Mutations in a minibinder against a Nostocales peptidase S1 domain-containing protein

The target is a peptidase S1 domain-containing protein from Nostocales.

Target sequence: MTTLLESSVVRIYSNSGKVVGAGFLVSQQYILTCAHVVADALGIARNTAEMPDAKLRLDFPLLAAKEFFTAQVVFWRPVNPDELAEDIAGLKLESSPPDAAQPAKLVLK

Starting binder, 81 residues: DSEFLEALVNELLSSDLGKKIKKKYKGNGSSIVIAIAINKIKSISSKSEAKEFKDKMALLFEDGDKSDLKIFEELFDEVFN

Backbone model:
């Protein structure tokens, strides 16, 4: 049985096709993940300061495994030990997610 | 384009869970994504459903960076114990 939590989970792949990490759909177009996951996917240093101009492959493994989507990096807070950075990246899907995908609804109190 | 994400990230970081994670892990890179996952699990009323989701997320983290798995499991246990 697929829950709302399962419908927001994405699996992020490296350019060579290896799984590097996970993320969450937070709107119809946007995914949050770790900046180090994106860095590993692109084969760049985890502390890369400038936002990569790059695209990543992903799927929704709990909904439709191996149905691949492409997303562009659009938000970048990299690992930075001097500033205690949050290690956060945002991705924007280039196409609509699966019909069954539902953005994570966050309780922020 | 990224204003939505910036607002959401700032809300997550200012939340009680976000502050706890940053303090406990001192800027460990995985913590905000794990905070999102744990926050979602808190919305589940069924312990069996929450454990099922925990187990599925653990498999996804196992394919990636295993330090993220350790952090996720510690935070899950802390929240639900």
């Amino acid at each position: 049985m697929t829950t709302l939590l399962e419908s927001s989970v994405v699996r992020i792949y490296s350019n060579s096709g290896k799984v590097v990490g996970a993320g969450f759909l937070v709107s119809q177009q946007y995914i949050l993940t770790c900046a180090h996951v994106v860095a590993d996917a692109l084969g760049i240093a985890r502390n890369t300061a400038e936002m990569p101009d790059a695209k990543l492959r992903l799927d929704f493994p709990l909904l439709a495994a191996k149905e691949f989507f492409t997303a562009q990096v659009v938000f970048w807070r990299p690992v930075n030990p001097d500033e205690l950075a949050e290690d956060i990246a945002g991705l924007k899907l280039e196409s609509s997610p699966p019909d069954a995908a539902q953005p994570a609804k966050l309780v922020l109190k | 384009d990224s204003e939505f994400l910036e607002a959401l990230v700032n809300e997550l970081l200012s939340s009680d869970l976000g502050k706890k994670i940053k303090k406990k892990y001192k800027g460990n890179g995985s913590s905000i994504v794990i905070a999102i996952a744990i926050n979602k699990i808190k919305s589940i009323s069924s312990k069996s459903e929450a454990k099922e989701f925990k187990d599925k997320m653990a498999l996804l983290f196992e394919d990636g960076d295993k330090s993220d798995l350790k952090i996720f499991e510690e935070l899950f246990d802390e929240v639900f114990n």

All structures and binding changes here are predicted by computation, not measured.

Round 1 makes the binder mutations E11K and I44V. Following these, predicted binding is essentially unaltered, and the starting design remains the reference, the best design so far, on which each round builds. Position 11 in helix 1 still rests on target L108, and loop position 44 on target L5, suggesting tolerance of a charge reversal at one and a smaller side chain at the other.

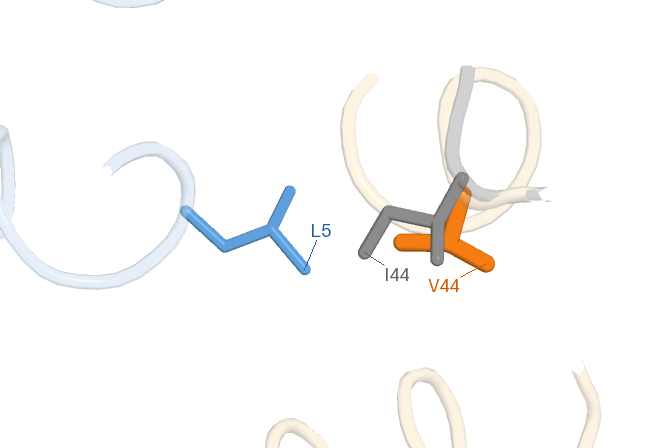
I44V beside target L5, with the old side chain gray, the new one orange and the target blue. Each close-up shows one of several predicted models, with close polar atoms joined by dashes; the discussion ignores those that don't recur across predictions.

Round 2 tries D1S and D68K. Our calculations indicate that the pair disfavors complex formation, and it is dropped. In the reference, the backbone of binder D1 hydrogen-bonds to target Y30, and binder D68 bonds to target H36. The variant cannot be placed reliably, so the fate of either bond is unknown.

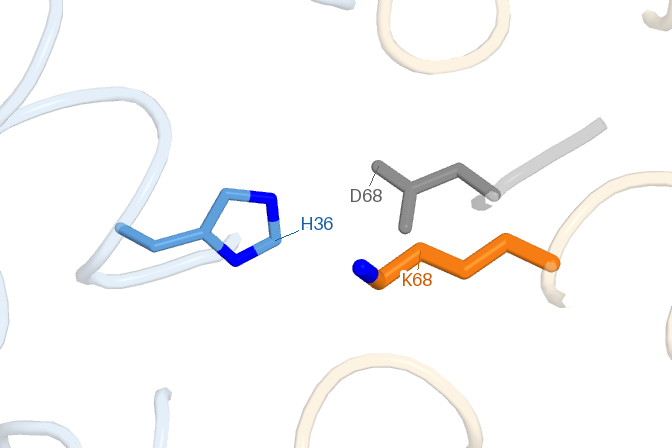
D68K beside target H36.

Round 3 combines D1Y and N10D. The verdict is reduced predicted binding, and the reference stands. Binder N10 hydrogen-bonds to target R77, which aspartate could in principle also do. With no dependable model of this complex, the loss cannot be assigned to that site or to the bulkier N-terminus.

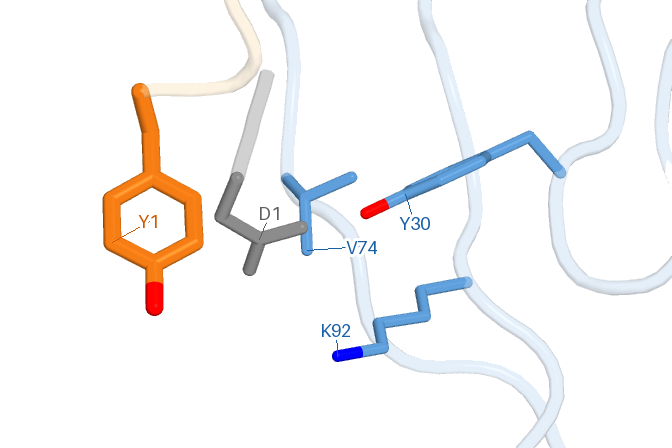
D1Y laid onto the earlier pose, with target Y30, V74 and K92.

Round 4 introduces E11D and I36K. With both applied, binding is expected to be greatly reduced, and neither is kept. Binder E11 originally touches target L108, while I36 in helix 3 sits against target F24 and L32. The new pose is uncertain, but a charge on that hydrophobic patch is a plausible cause.

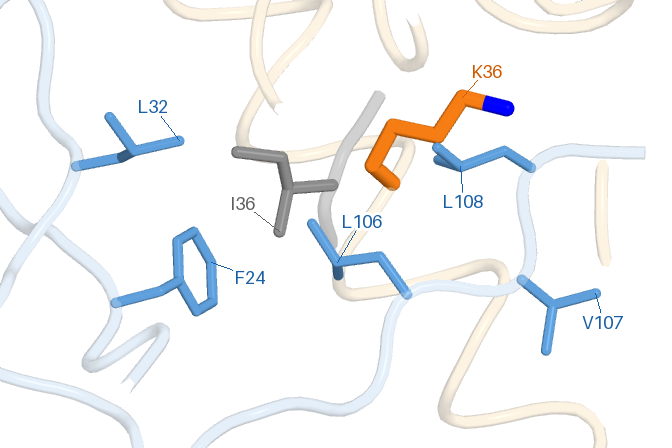
I36K with target F24, L32 and L106.

Round 5 brings K40I and S43Q, both in helix 3. The pair is predicted to benefit binding and becomes the reference. Binder K40 lies against target L5 and A104, whereas I40 meets L5 and F24, a nonpolar setting suited to isoleucine. Binder S43 hardly reaches target V107; the longer Q43 rests on it and hydrogen-bonds to the backbone of target K105. Elsewhere, binder E6 gains a salt bridge to target R77. Either mutation could drive the gain.

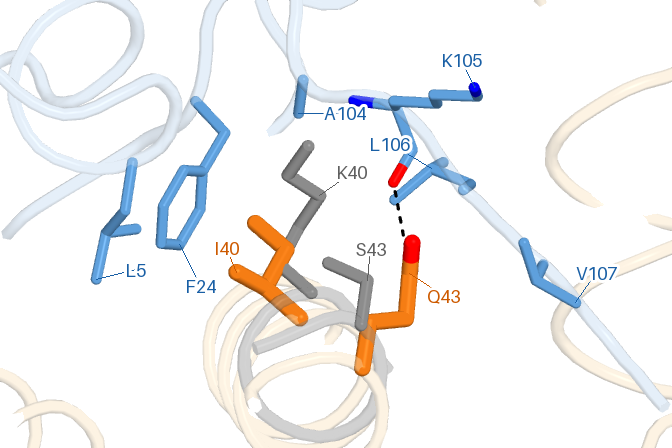
K40I and S43Q with target L5, F24, A104, K105 and V107.

Round 6 tests M57A alone. The likely effect, as modelled, is weaker binding, so M57 stays. This helix 4 methionine covers target V9 and F24, while alanine only grazes target L5. The salt bridge from binder D65 to target R46 also disappears. A long nonpolar side chain seems necessary to span the gap.

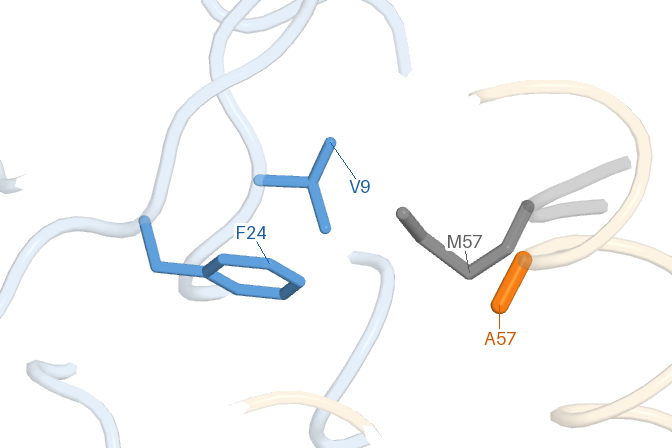
M57A with target V9 and F24.

Round 7 makes D1L and D68T. Following these, computed binding is reduced, and both aspartates stay. Neither new residue holds a stable contact, so the hydrogen bonds to target Y30 and H36 are gone. Those bonds probably help, though their shares cannot be separated.

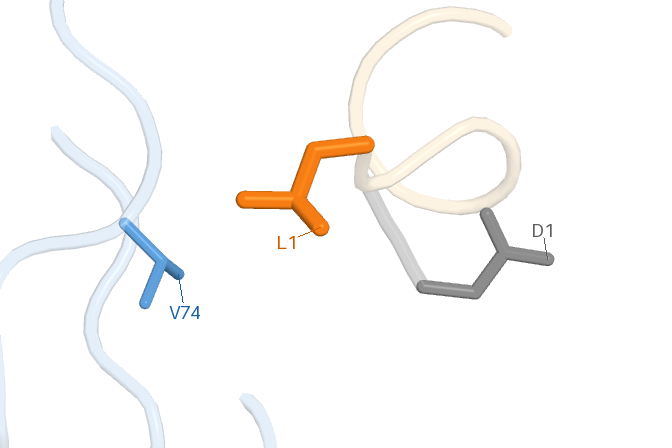
D1L near target V74, with the old binder laid onto the new pose.

Round 8 tries S31N. Our calculations indicate that it favors complex formation, and it joins the reference. Serine and asparagine in this loop both merely brush target C34, so the contacts do not explain the gain.

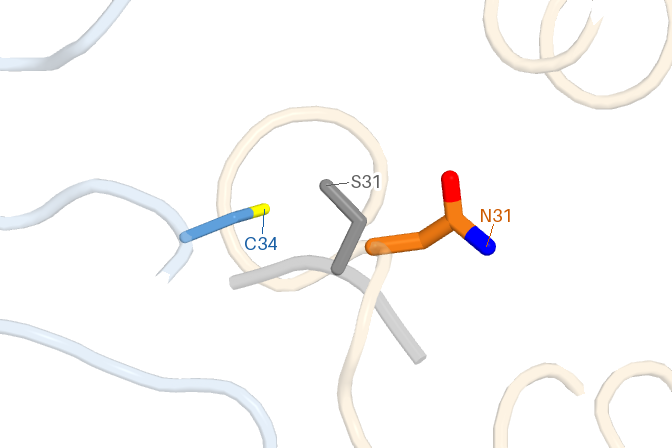
S31N beside target C34.

Round 9 pairs N10M with M57D. The computed verdict is sharply reduced binding, and the pair is discarded. No trustworthy pose emerges. Methionine is a poor substitute in the hydrogen bond to target R77, and aspartate would bring charge to nonpolar target V9 and F24, so both may hurt.

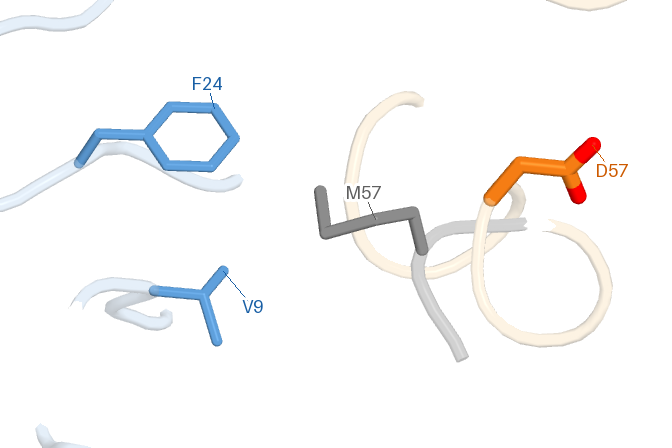
M57D with target V9 and F24.

Round 10 tests Q43L. With it applied, predicted binding falls steeply, so Q43 stays. Leucine still touches target V107 but cannot hydrogen-bond to the backbone of target K105, and binder N39 also loses its bond to the V107 backbone. This target loop apparently needs polar partners for its main chain.

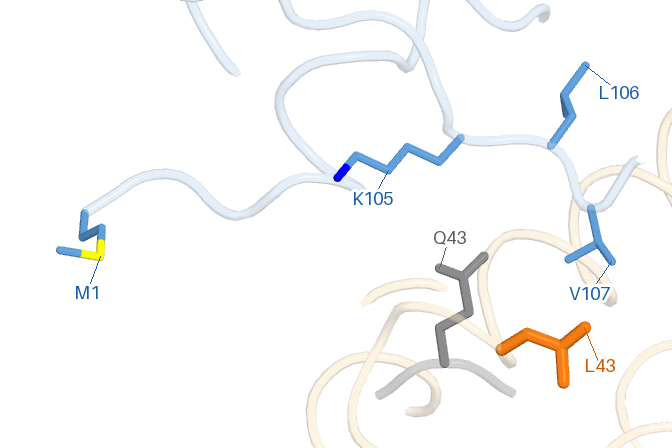
Q43L with target K105, L106 and V107.

Round 11 combines K22R and I32F. Relative to the reference, they are predicted to be highly detrimental, and are dropped. Binder R22 reaches target L84, where lysine has no lasting contact. Binder I32 fits against target T33, C34 and I88; phenylalanine keeps I88 but trades the others for target L32. Contacts shift elsewhere too, perhaps because the ring displaces the binder, although its effect is not isolated.

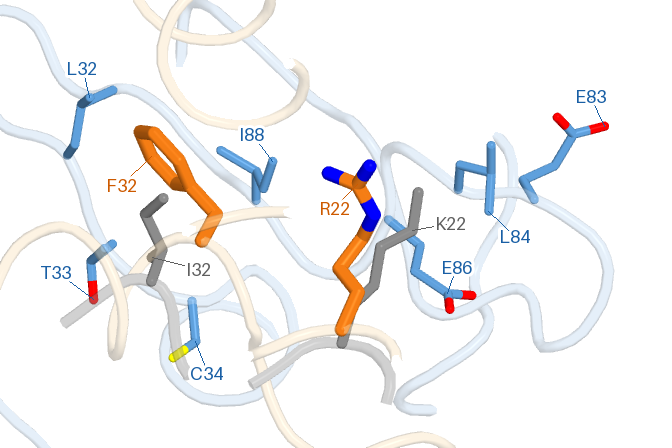
I32F and K22R with target L32, T33, C34, L84 and I88.

Round 12 tries A37F. The expected effect is much weaker binding, so A37 stays. Both side chains touch target F24, but with the ring, binder I32, V33 and N39 lose target T33, A22 and L106, respectively. Alanine probably lets helix 3 sit close to the surface.

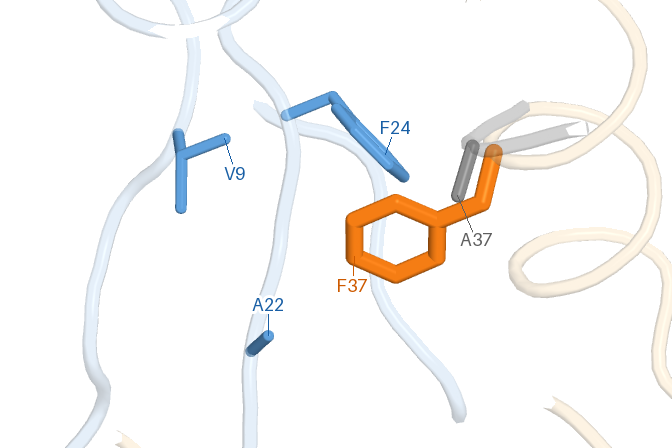
A37F with target V9, A22 and F24.

Round 13 makes V33Y. Following it, modelled binding is greatly reduced, and the reference is unchanged. Valine nestles among target A22, F24, T33 and C34, and tyrosine keeps all but T33. That modest change hardly explains so large a loss, though the site may be too tight for an aromatic ring.

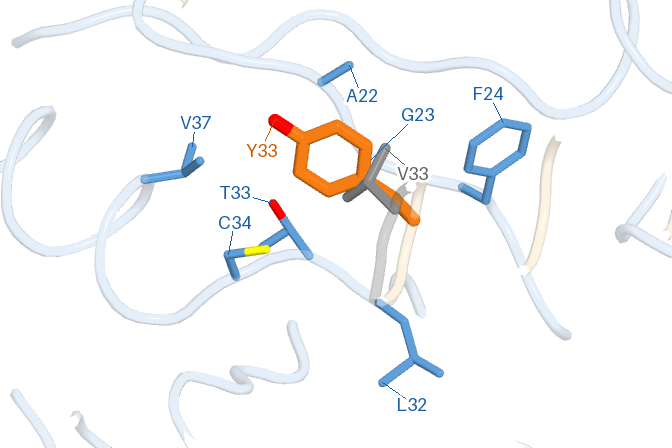
V33Y with target A22, F24, T33 and C34.

Round 14 introduces N10D and N31W. Our calculations indicate that they disfavor the complex, and neither is kept. Binder D10 turns the hydrogen bond with target R77 into a salt bridge. Binder W31, replacing a glancing contact with target C34, lies on target A85 and I88 and bonds to the E86 backbone. However, binder D63 and D65 lose target V19 and R46, which may outweigh the local gains.

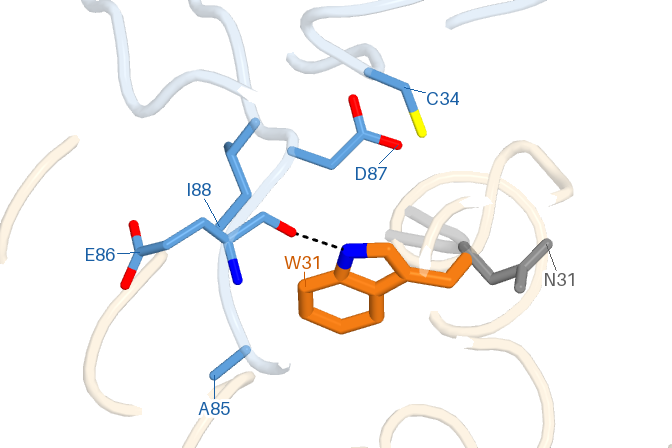
N31W with target C34, A85, E86 and I88.

Round 15 pairs I40L with D63E. The verdict is improved predicted binding, and both enter the reference. Binder L40 keeps target L5 and F24 and adds A104 and L106. Binder E63 keeps target V19 and forms a salt bridge with target R11, presumably through its extra length. Better nonpolar fit, charge pairing or both could be responsible.

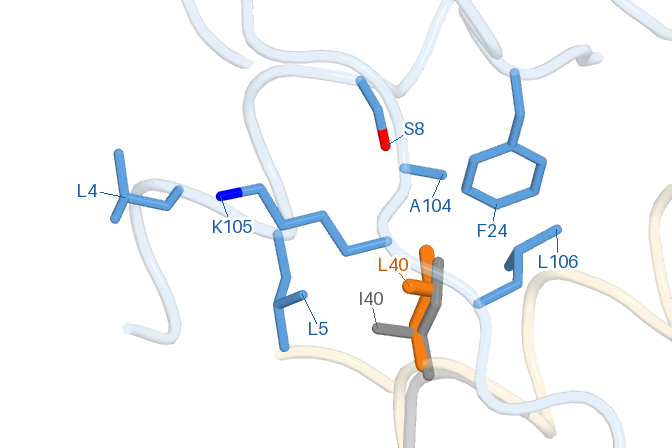
I40L with target L5, F24, A104 and L106.

Round 16 tests I32V and V33W. With these applied, binding is expected to drop heavily, and the reference stands. Binder V32 retains the contacts of isoleucine, but W33 loses target T33 and C34, and binder L12 comes off target L106 and L108. Given V33Y, bulk at position 33 is the likelier cause.

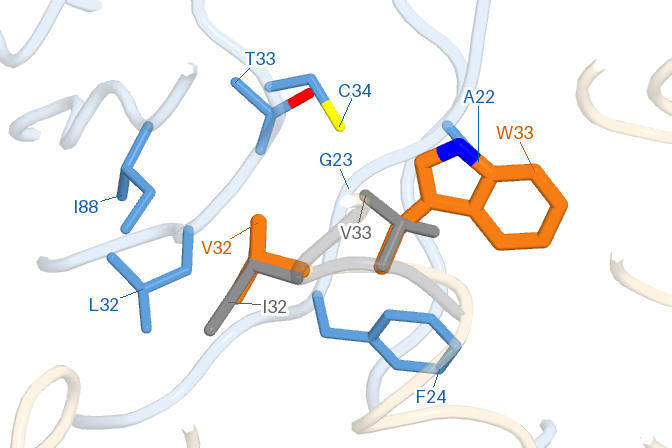
V33W and I32V with target A22, F24, T33, C34 and I88.

Round 17 combines L13R and G29S. Relative to the reference, they are predicted to be beneficial, and both are kept. Binder R13 retains target I88 and exchanges target A85 for E86, bringing positive charge near an acidic loop, though without a salt bridge. Binder G29 only skims that loop, whereas serine hydrogen-bonds to target D87. Both plausibly suit this polar surface, and neither is tested alone.

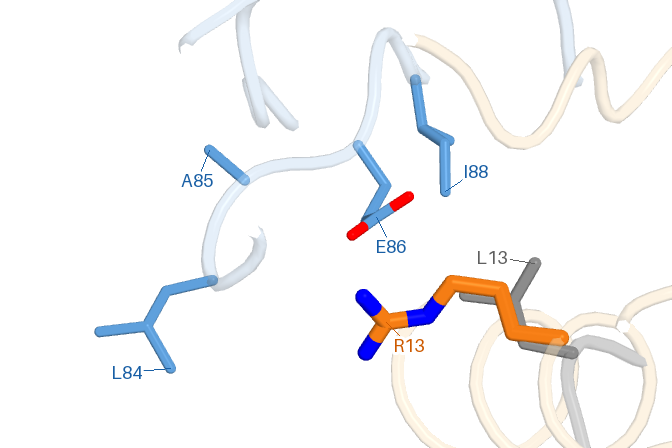
L13R with target A85, E86 and I88.

The best design overall comes from round 17 and carries L13R, G29S, S31N, K40L, S43Q and D63E. It is predicted to bind far better than the start, with a confidently modelled interface.

Final binder: DSEFLEALVNELRSSDLGKKIKKKYKGNSSNIVIAIAINLIKQISSKSEAKEFKDKMALLFEEGDKSDLKIFEELFDEVFN

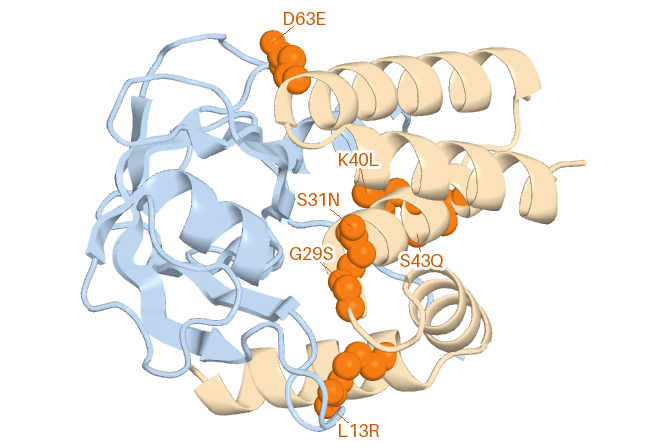
The final complex, with the target pale blue, the binder pale orange and the mutated side chains as orange spheres.

The predictions favor a binder with a closely fitted hydrophobic center. Binder I32, V33, I36, A37 and L40 in helix 3, with F53 and M57 in helix 4, cover the surface around target F24. Binder L5, L8, V9 and L12 in helix 1 extend this over target L32, F75 and L106. Positions 33 and 37 appear to need small side chains, position 40 an aliphatic one, and position 57 a long nonpolar one.

Around that center, the favored designs offer polar partners: amides at binder 39 and 43 for the backbone of target V107 and K105, serine at 29 for target D87, and acids at 6, 63, 65 and 68 for target R77, R11, R46 and H36. The predictions argue against aromatics at 33 or 37, alanine at 57 and leucine at 43. Less directly, paired mutations warn against a ring at 32, charge at 36 or 57, and replacing the aspartates at 1 and 68 together.